Side-chain replacements in a nanobody designed against an HK97 gp10 family phage protein

The starting design was a 122-residue nanobody (VHH), modelled against a helix-and-loop surface of an HK97 gp10 family phage protein from Foxunavirus. All structures were predicted, and effects on binding were computed from their interfaces rather than measured.

Target sequence: MELKQATPEELDKISMRQIAIDAFHMVVAERQRQIETGRTPQRDALYHMGELGRAAASYAAPKGFRRVGPDNVTPLIWPWGPGTFKSEPQTVDGRLGELAKAGALVLAEMERLLLTKS

Starting nanobody sequence: QVQLQESGGGLVQAGGSLRLSCAASGNTIKYPNAGWYRQAPGKEREFVASIIWNGVTEYADSVKGRFTISRDNAKNTVYLQMNSLKPEDTAVYYCAVHDASDPDAPTITLYWGQGTQVTVSS

The two are predicted to dock like this:
């Protein structure tokens, strides 16, 4: 009796699903880290000036598309003071870190908006 | 420890102009994000305009091209220049300011003024 092995196509589908799961986990883990450091939905409910969306856009944009201020790091749309934007090297790992922050900030803004609907 | 005082409201004919001021007193906010909001009778308070600490501005669609927010850091004062006023701009206008120094602060202290009435007659 031959053992049935996954086809190359079946292995590709499993790999694509795992990649999607890994990306979601990176965003969720960053959102959890934000909450643990005090960036809760209850705190964020006080934002009224698009801060979370501006911050998400700042991280989502690749470095070359960021219009930055005098420190050559902090994007002009960044809503908080100097030294608070955490730019990473534009390697794969650095971009994944920045994109996890962008995704987590989108989730934070969605949570803020959902609280206003309740 | 920050108090906001609005001024410059009043009654004006449609098509006229007003300039609102919001003067801050008390402790100095190092990185102030400021905005104007308005509330008409029977309606929810709505965003009008904002200016963040580095000067970037945002406007509600209903006021774009007619209203201009600005800030004089030396006077700790935020302004709203309102041109081409319409009866639907009638509301109590509030300014708000918060300190944008630390995105990880456990609380966000948002200071509000007491409001100034703007009435636009047709």
């Amino acid at each position: 009796m031959e053992l049935k092995q996954a086809t190359p196509e079946e292995l590709d589908k499993i790999s694509m699903r795992q990649i999607a799961i890994d990306a979601f986990h990176m965003v969720v883990a960053e959102r959890q880290r934000q909450i643990e450091t005090g960036r809760t939905p209850q705190r964020d409910a006080l934002y009224h000036m698009g801060e979370l969306g501006r911050a998400a856009a700042s991280y989502a944009a690749p470095k070359g598309f960021r219009r930055v201020g005098p420190d050559n790091v902090t994007p002009l749309i960044w809503p908080w003071g100097p030294g608070t934007f955490k730019s990473e090297p534009q390697t794969v790992d650095g971009r994944l870190g920045e994109l996890a922050k962008a995704g987590a900030l989108v989730l934070a803004e969605m949570e803020r908006l959902l609280l206003t609907k309740s | 420890q920050v108090q906001l005082q609005e001024s410059g409201g009043g009654l004006v004919q449609a098509g006229g102009s007003l300039r609102l001021s919001c003067a801050a007193s008390g402790n100095t906010i190092k990185y102030p994000n400021a905005g104007w909001y308005r509330q008409a009778p029977g309606k929810e308070r709505e965003f009008v305009a904002s200016i963040i600490w580095n000067g970037v501005t945002e406007y509600a669609d209903s006021v774009k091209g007619r209203f201009t927010i600005s800030r004089d850091n030396a006077k700790n004062t935020v302004y709203l220049q309102m041109n081409s006023l319409k009866p639907e701009d009638t509301a109590v206008y509030y300014c708000a300011v918060h300190d944008a120094s630390d995105p990880d602060a456990p609380t966000i202290t948002l200071y509000w003024g007491q409001g100034t009435q703007v009435t636009v007659s047709s």

Numbering is sequential along each chain, without an antibody scheme. The nanobody's Y31, N33, W53, N54, V56 and A100 lay along the target loop from L76 to P82. Its H98 and I108 and framework residue Y37 met the target stretch from R43 to E51, while P103, D104 and A105 in CDR3 engaged target R39 and R43. Each new design was built on, and compared with, the best so far, called the baseline. All replacements were in the nanobody.

Design 1 combined A34->G, A100->P and T107->S and scored far below the baseline, with no reliable pose. A100 had rested on target W80 and shared a backbone hydrogen bond with target G81, whereas the other two residues only grazed the target. Proline lacks an amide hydrogen and restricts the backbone, so it may have disrupted that pairing.

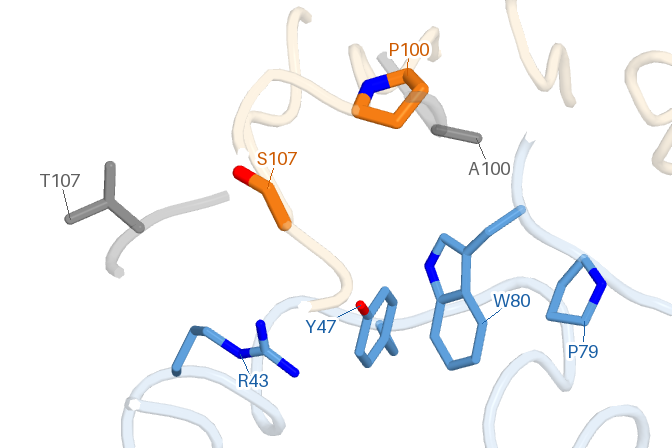
A100->P and T107->S laid onto the baseline pose near target R43, Y47, P79 and W80, with old side chains gray, new ones orange and target residues blue. Each close-up shows one of several predicted models, with close polar atoms joined by dashes; the text goes by what most predictions agree on, which may be fewer bonds.

With I52->F and H98->K, design 2 scored above the baseline. In CDR2, I52 had made only glancing contacts, but the larger F52 packed against target M49, E51, R54 and P79. In CDR3, lysine turned the histidine's hydrogen bond with target E51 into a salt bridge, kept the contact with target Y47, and reached target M49 and the L46 backbone. Fuller packing and charge pairing were both plausible contributors, and both replacements were carried forward.

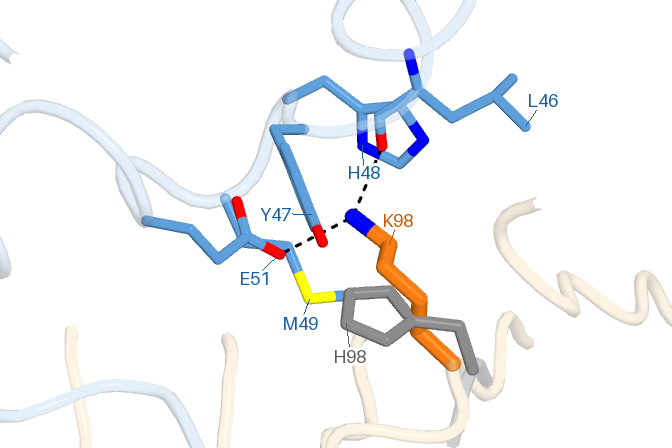
H98->K beside target L46, Y47, H48, M49 and E51.

Design 3, carrying S101->A and P103->V, fell far below the baseline and could not be placed with confidence. S101 had been marginal to the interface, but P103 had sat against target W80 and T84, its backbone hydrogen-bonded to target R43. Losing the proline ring may have loosened this turn of CDR3.

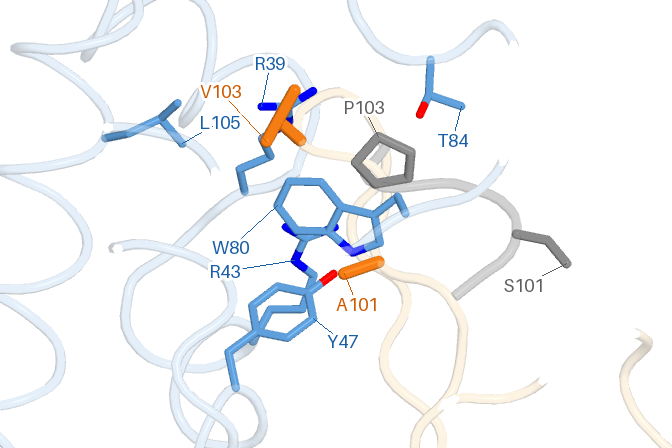
P103->V and S101->A laid onto the baseline pose near target R39, R43, W80 and T84.

The pair K98->R and I108->P put design 4 below the baseline. Arginine kept the salt bridge with target E51 but packed on target L46 in place of M49. I108 had lain across target R43, L46 and Y47, where proline made no lasting contact in this model. Either replacement could have been responsible.

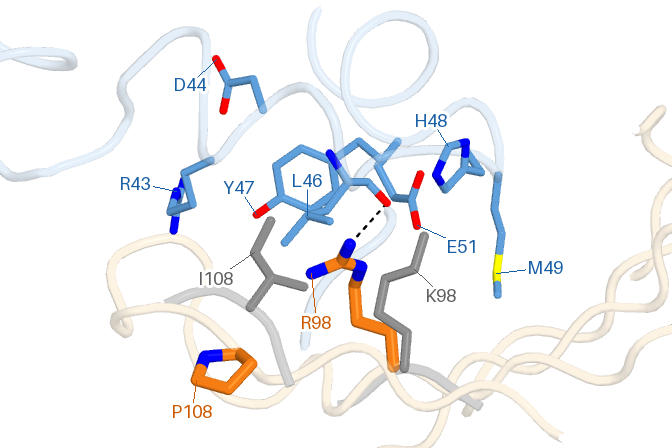
K98->R and I108->P near target R43, L46, Y47, M49 and E51.

Design 5 introduced N54->S, E58->L and A100->P, and it scored far below the baseline, without a dependable pose. N54 had hydrogen-bonded to the backbone of target L76, which a shorter serine might not reach, and E58 had no steady partner. The recurrence of A100->P added to the suspicion against proline there, though it was not isolated.

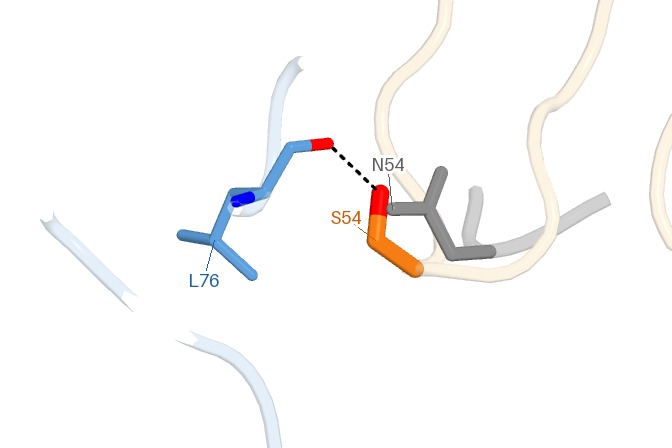
N54->S beside target L76.

F52->Y, W53->R and L110->P together left design 6 far below the baseline, and no trustworthy complex emerged. W53 had covered target W80, G81 and P82, a surface probably better suited to a flat ring than to a flexible cation. Tyrosine added a hydroxyl where F52 was closely packed, and proline displaced a leucine that had touched target L46.

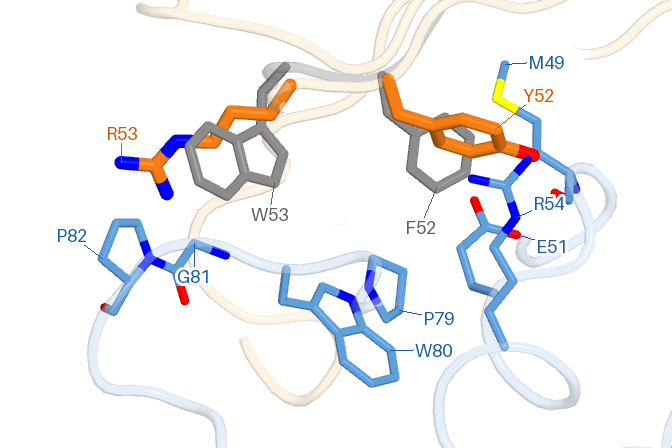
F52->Y and W53->R laid onto the baseline pose near target M49, R54, P79, W80 and P82.

Design 7, with E58->S, A105->T and L110->E, scored above the baseline. E110 kept the leucine's contact with target L46 and also packed on and hydrogen-bonded to target H48, whose imidazole is a natural partner for a carboxylate. T105 preserved the backbone bond to target R43, S58 brushed target R54, and the unchanged P106 came to rest on target G38. The histidine contact offered the clearest explanation, though not a proven one. All three replacements entered the baseline.

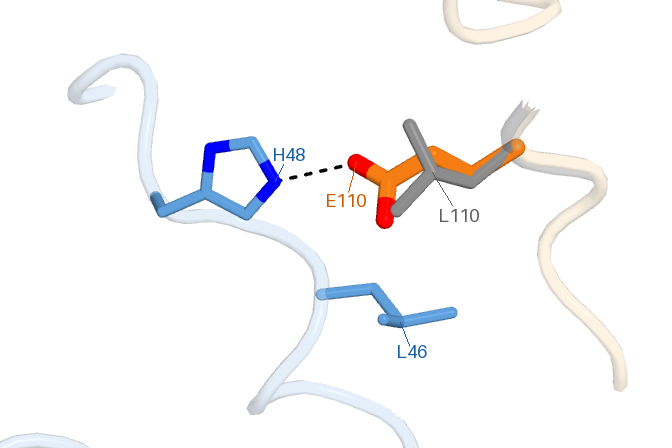
L110->E beside target L46 and H48.

S50->V, S58->D and P106->L left design 8 about level with the baseline. V50 gained nonpolar contact with target M49, as did the unchanged K98. D58 found no stable partner, and leucine lay on target G38 as proline had. The added packing brought no net gain, and the replacements were not kept.

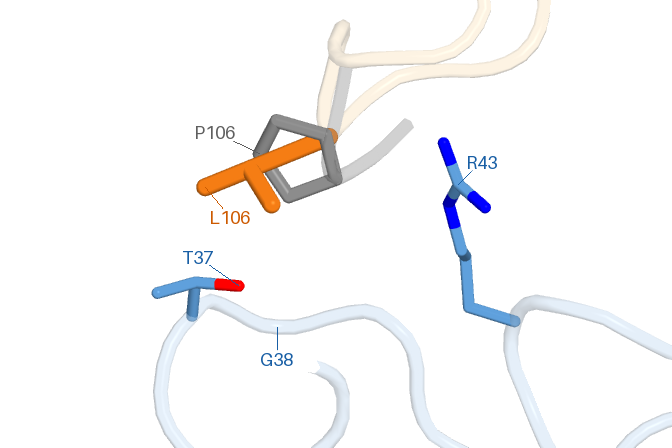
P106->L near target T37, G38 and R43.

Design 9 contained N54->Y, S58->Q and D104->W and scored far below the baseline. Tyrosine reached target P70, T74 and L76 and hydrogen-bonded to T74, but gave up the bond to the L76 backbone. Tryptophan packed on target R39 in place of the aspartate's salt bridge, and Q58 only skimmed target M49 and R54. The extra bulk apparently did not compensate for the two polar interactions lost.

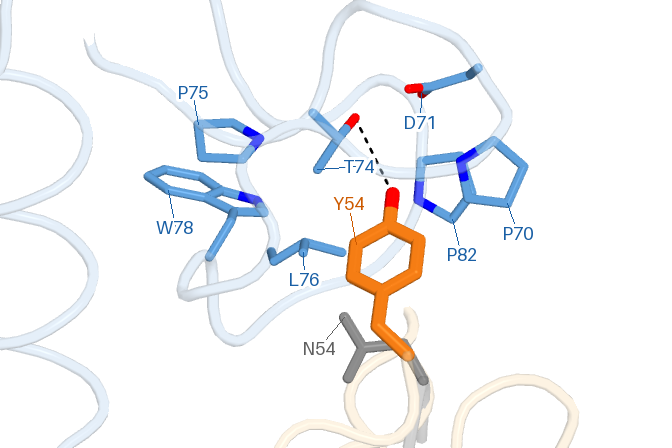
N54->Y near target P70, T74, P75 and L76.

P32->Y, S50->V and S58->D lifted design 10 above the baseline. V50 again packed on target M49, and this time D58 formed a salt bridge with target R54. Nanobody W53 gained contact with target P79 and a bond to the W78 backbone, while K98 gained and F52 lost contact with target M49. Position 32 in CDR1 had no steady target contact before or after. Since design 8 shared the other two replacements, Y32 may have helped indirectly through loop shape, or L106 may have masked a gain there. All three were carried forward.

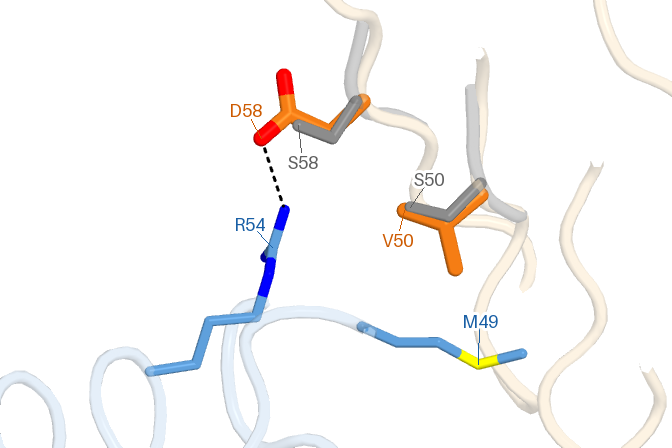
S50->V and S58->D beside target M49 and R54.

Design 11, made with N33->S, D58->E and S101->G, dropped far below the baseline and had no reliable pose. N33 had hydrogen-bonded to the backbone of target P79, a reach that serine might lack. Glutamate lengthened the acid facing target R54, and glycine could have loosened CDR3. Earlier baselines had docked with E58, making it a less likely sole cause.

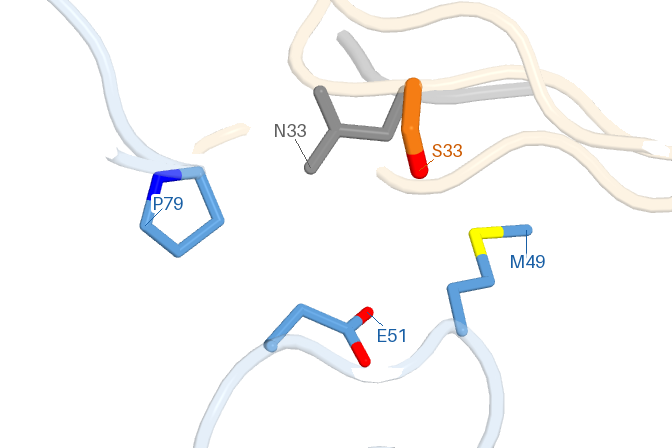
N33->S laid onto the baseline pose near target M49, E51 and P79.

With Y31->H and G35->I, design 12 came in far below the baseline. Y31 had covered target G81 and P82, and the smaller histidine did not hold that contact. I35 packed on target M49, which glycine had only grazed, but nanobody W53 lost target P79 and P106 lost target G38. The added bulk may have shifted the fit.

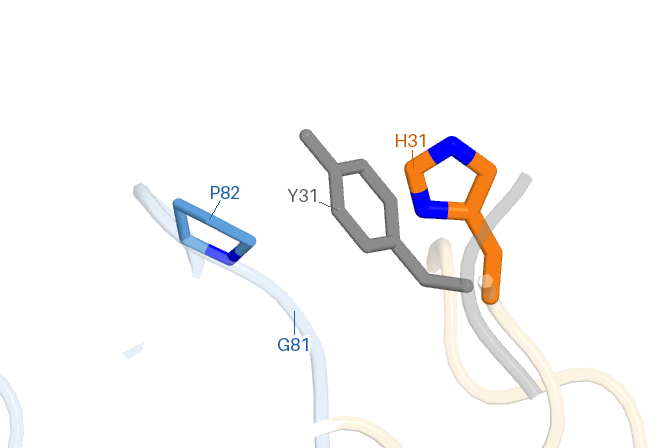
Y31->H beside target G81 and P82.

Design 13 paired F52->N with P103->K and scored far below the baseline. Asparagine traded packing on target R54 and P79 for hydrogen bonds to R54 and the W78 backbone. Lysine still touched target W80 and T84, but lost the backbone bond to target R43 and brought positive charge close to target R39. The nanobody's D58 salt bridge also disappeared. Lost packing and charge repulsion probably outweighed the new bonds.

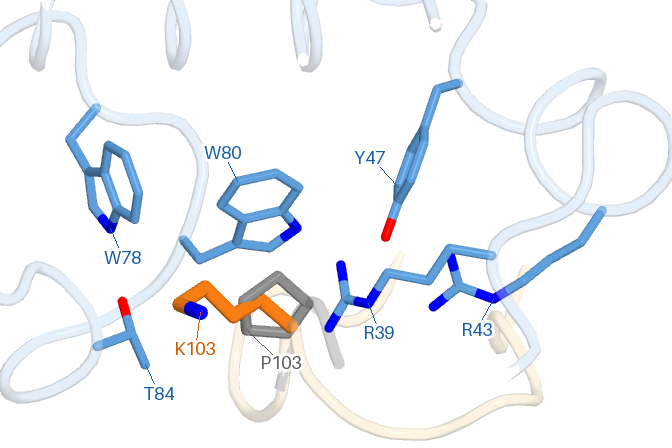
P103->K near target R39, R43, W78, W80 and T84.

N33->Y and A96->S gave design 14 a score far below the baseline, and its placement was uncertain. A96 had only just reached target M49. As in design 11, the asparagine that bonded to the backbone of target P79 was gone, suggesting that neither a smaller nor a larger side chain readily took its place.

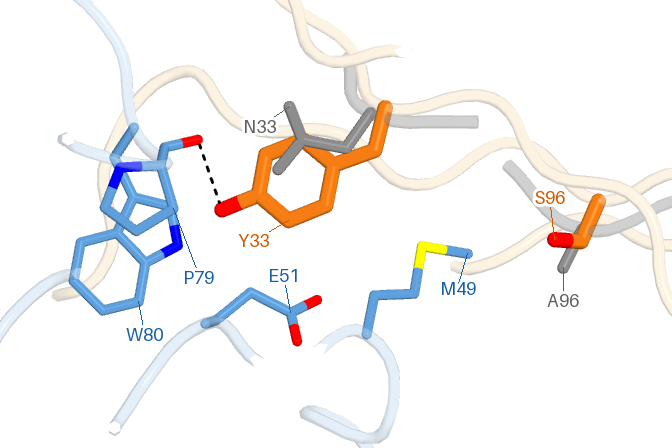
N33->Y and A96->S near target M49, E51, P79 and W80.

Design 15, bearing Y31->N and K98->S, also scored far below the baseline and lacked a credible pose. It removed the ring over target G81 and P82 along with a lysine that contacted every target residue from L46 to M49 and paired with E51. Serine offers neither that length nor that charge.

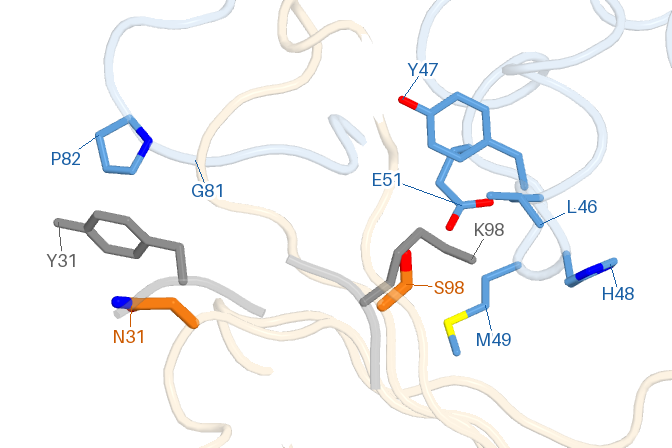
K98->S and Y31->N near target L46, Y47, M49, E51, G81 and P82.

The combination of N54->D, S101->D and P103->R sent design 16 far below the baseline, with no convincing complex. Aspartate cannot donate the hydrogen bond that N54 presumably gave to the backbone of target L76. Arginine replaced the proline with a cation near target R39 and R43, and D101 added charge near target T84. Their separate effects could not be resolved.

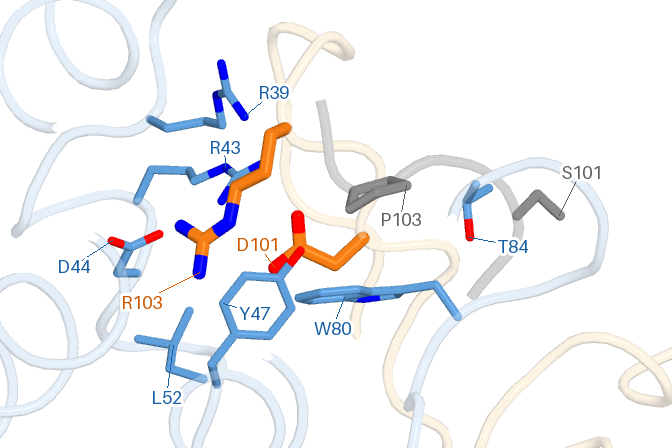
P103->R and S101->D laid onto the baseline pose near target R39, R43, W80 and T84.

Design 17 used D104->Q and P106->Y and scored below the baseline. Glutamine reduced the salt bridge with target R39 to a neutral hydrogen bond, while tyrosine extended the packing from target G38 to T37. Together with design 9, this suggested that negative charge at nanobody position 104 mattered more than added surface nearby.

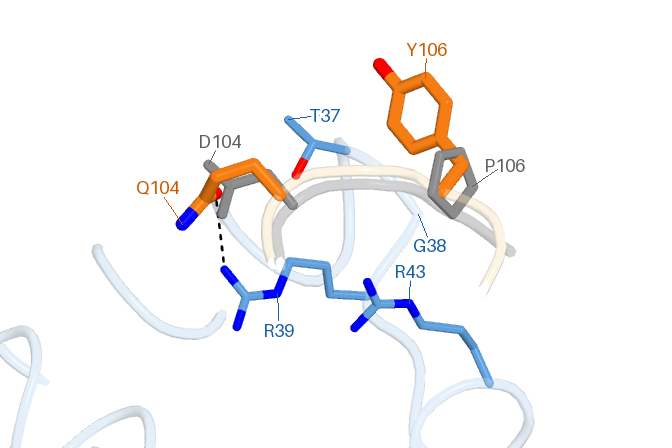
P106->Y and D104->Q near target T37, G38, R39 and R43.

After G35->S, K98->R and P106->S, design 18 stood far below the baseline. Arginine retained the salt bridge with target E51 but lost target M49 and the hydrogen bond to target H48. S35 made no steady contact, and S106 only grazed target G38 and R43. Nanobody E110 also let go of target H48, and W53 of target P79, so the weakening appeared to be spread across the interface.

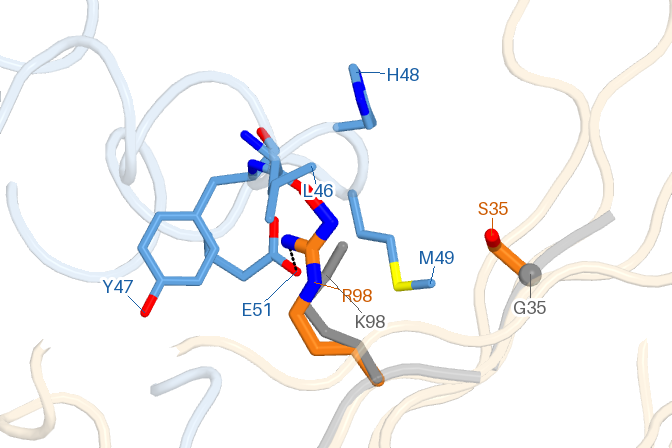
K98->R and G35->S near target L46, Y47, H48, M49 and E51.

Design 19 applied K98->R and I108->P to the current baseline and scored below it. Unlike in design 4, proline kept the isoleucine's contacts with target R43, L46 and Y47. Arginine preserved the lysine's polar interactions but again packed on target L46 instead of M49. So small a change in contacts did not clearly explain the decline.

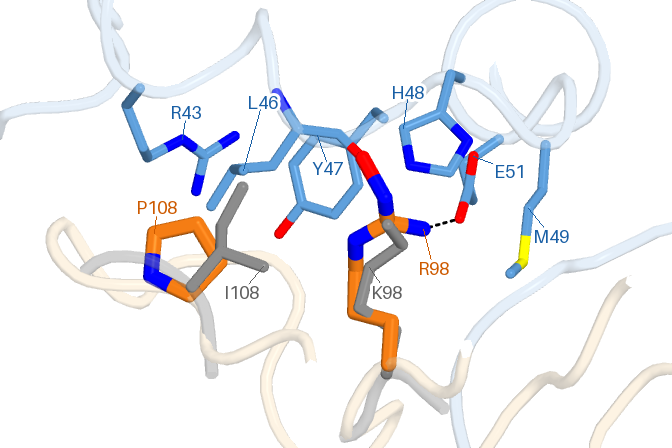
K98->R and I108->P near target R43, L46, Y47, H48, M49 and E51.

The best design overall was design 10, which scored far above the starting nanobody and had a confidently predicted interface. Relative to the start, it carried P32->Y, S50->V, I52->F, E58->D, H98->K, A105->T and L110->E.

Final nanobody sequence: QVQLQESGGGLVQAGGSLRLSCAASGNTIKYYNAGWYRQAPGKEREFVAVIFWNGVTDYADSVKGRFTISRDNAKNTVYLQMNSLKPEDTAVYYCAVKDASDPDTPTITEYWGQGTQVTVSS

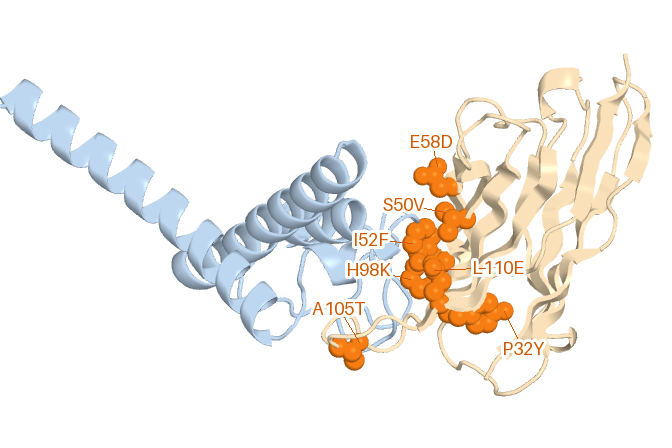
The final complex, with the target pale blue, the nanobody pale orange and side chains that differ from the start as orange spheres.

The predictions favored a binder that covered the target's P79 to P82 loop with aromatic rings, supplied by Y31, F52 and W53, while N33, N54 and A100 hydrogen-bonded to the backbone of that loop and of nearby L76. They favored complementary charges, with binder K98 at target E51, D104 at target R39 and D58 at target R54. Binder E110, Y37 and W112 surrounded target H48, and nonpolar V50, P103 and I108 rested on target M49, W80 and Y47, respectively.

Because replacements always came in groups, these preferences remained inferences. The predictions argued against proline at binder positions 100 and 108, a cation or other substitute for P103, a neutral residue at 104, and arginine or serine in place of K98. They also favored leaving G35, the two asparagines and the interface aromatics intact, since new contacts did not raise predicted binding when these established ones were given up.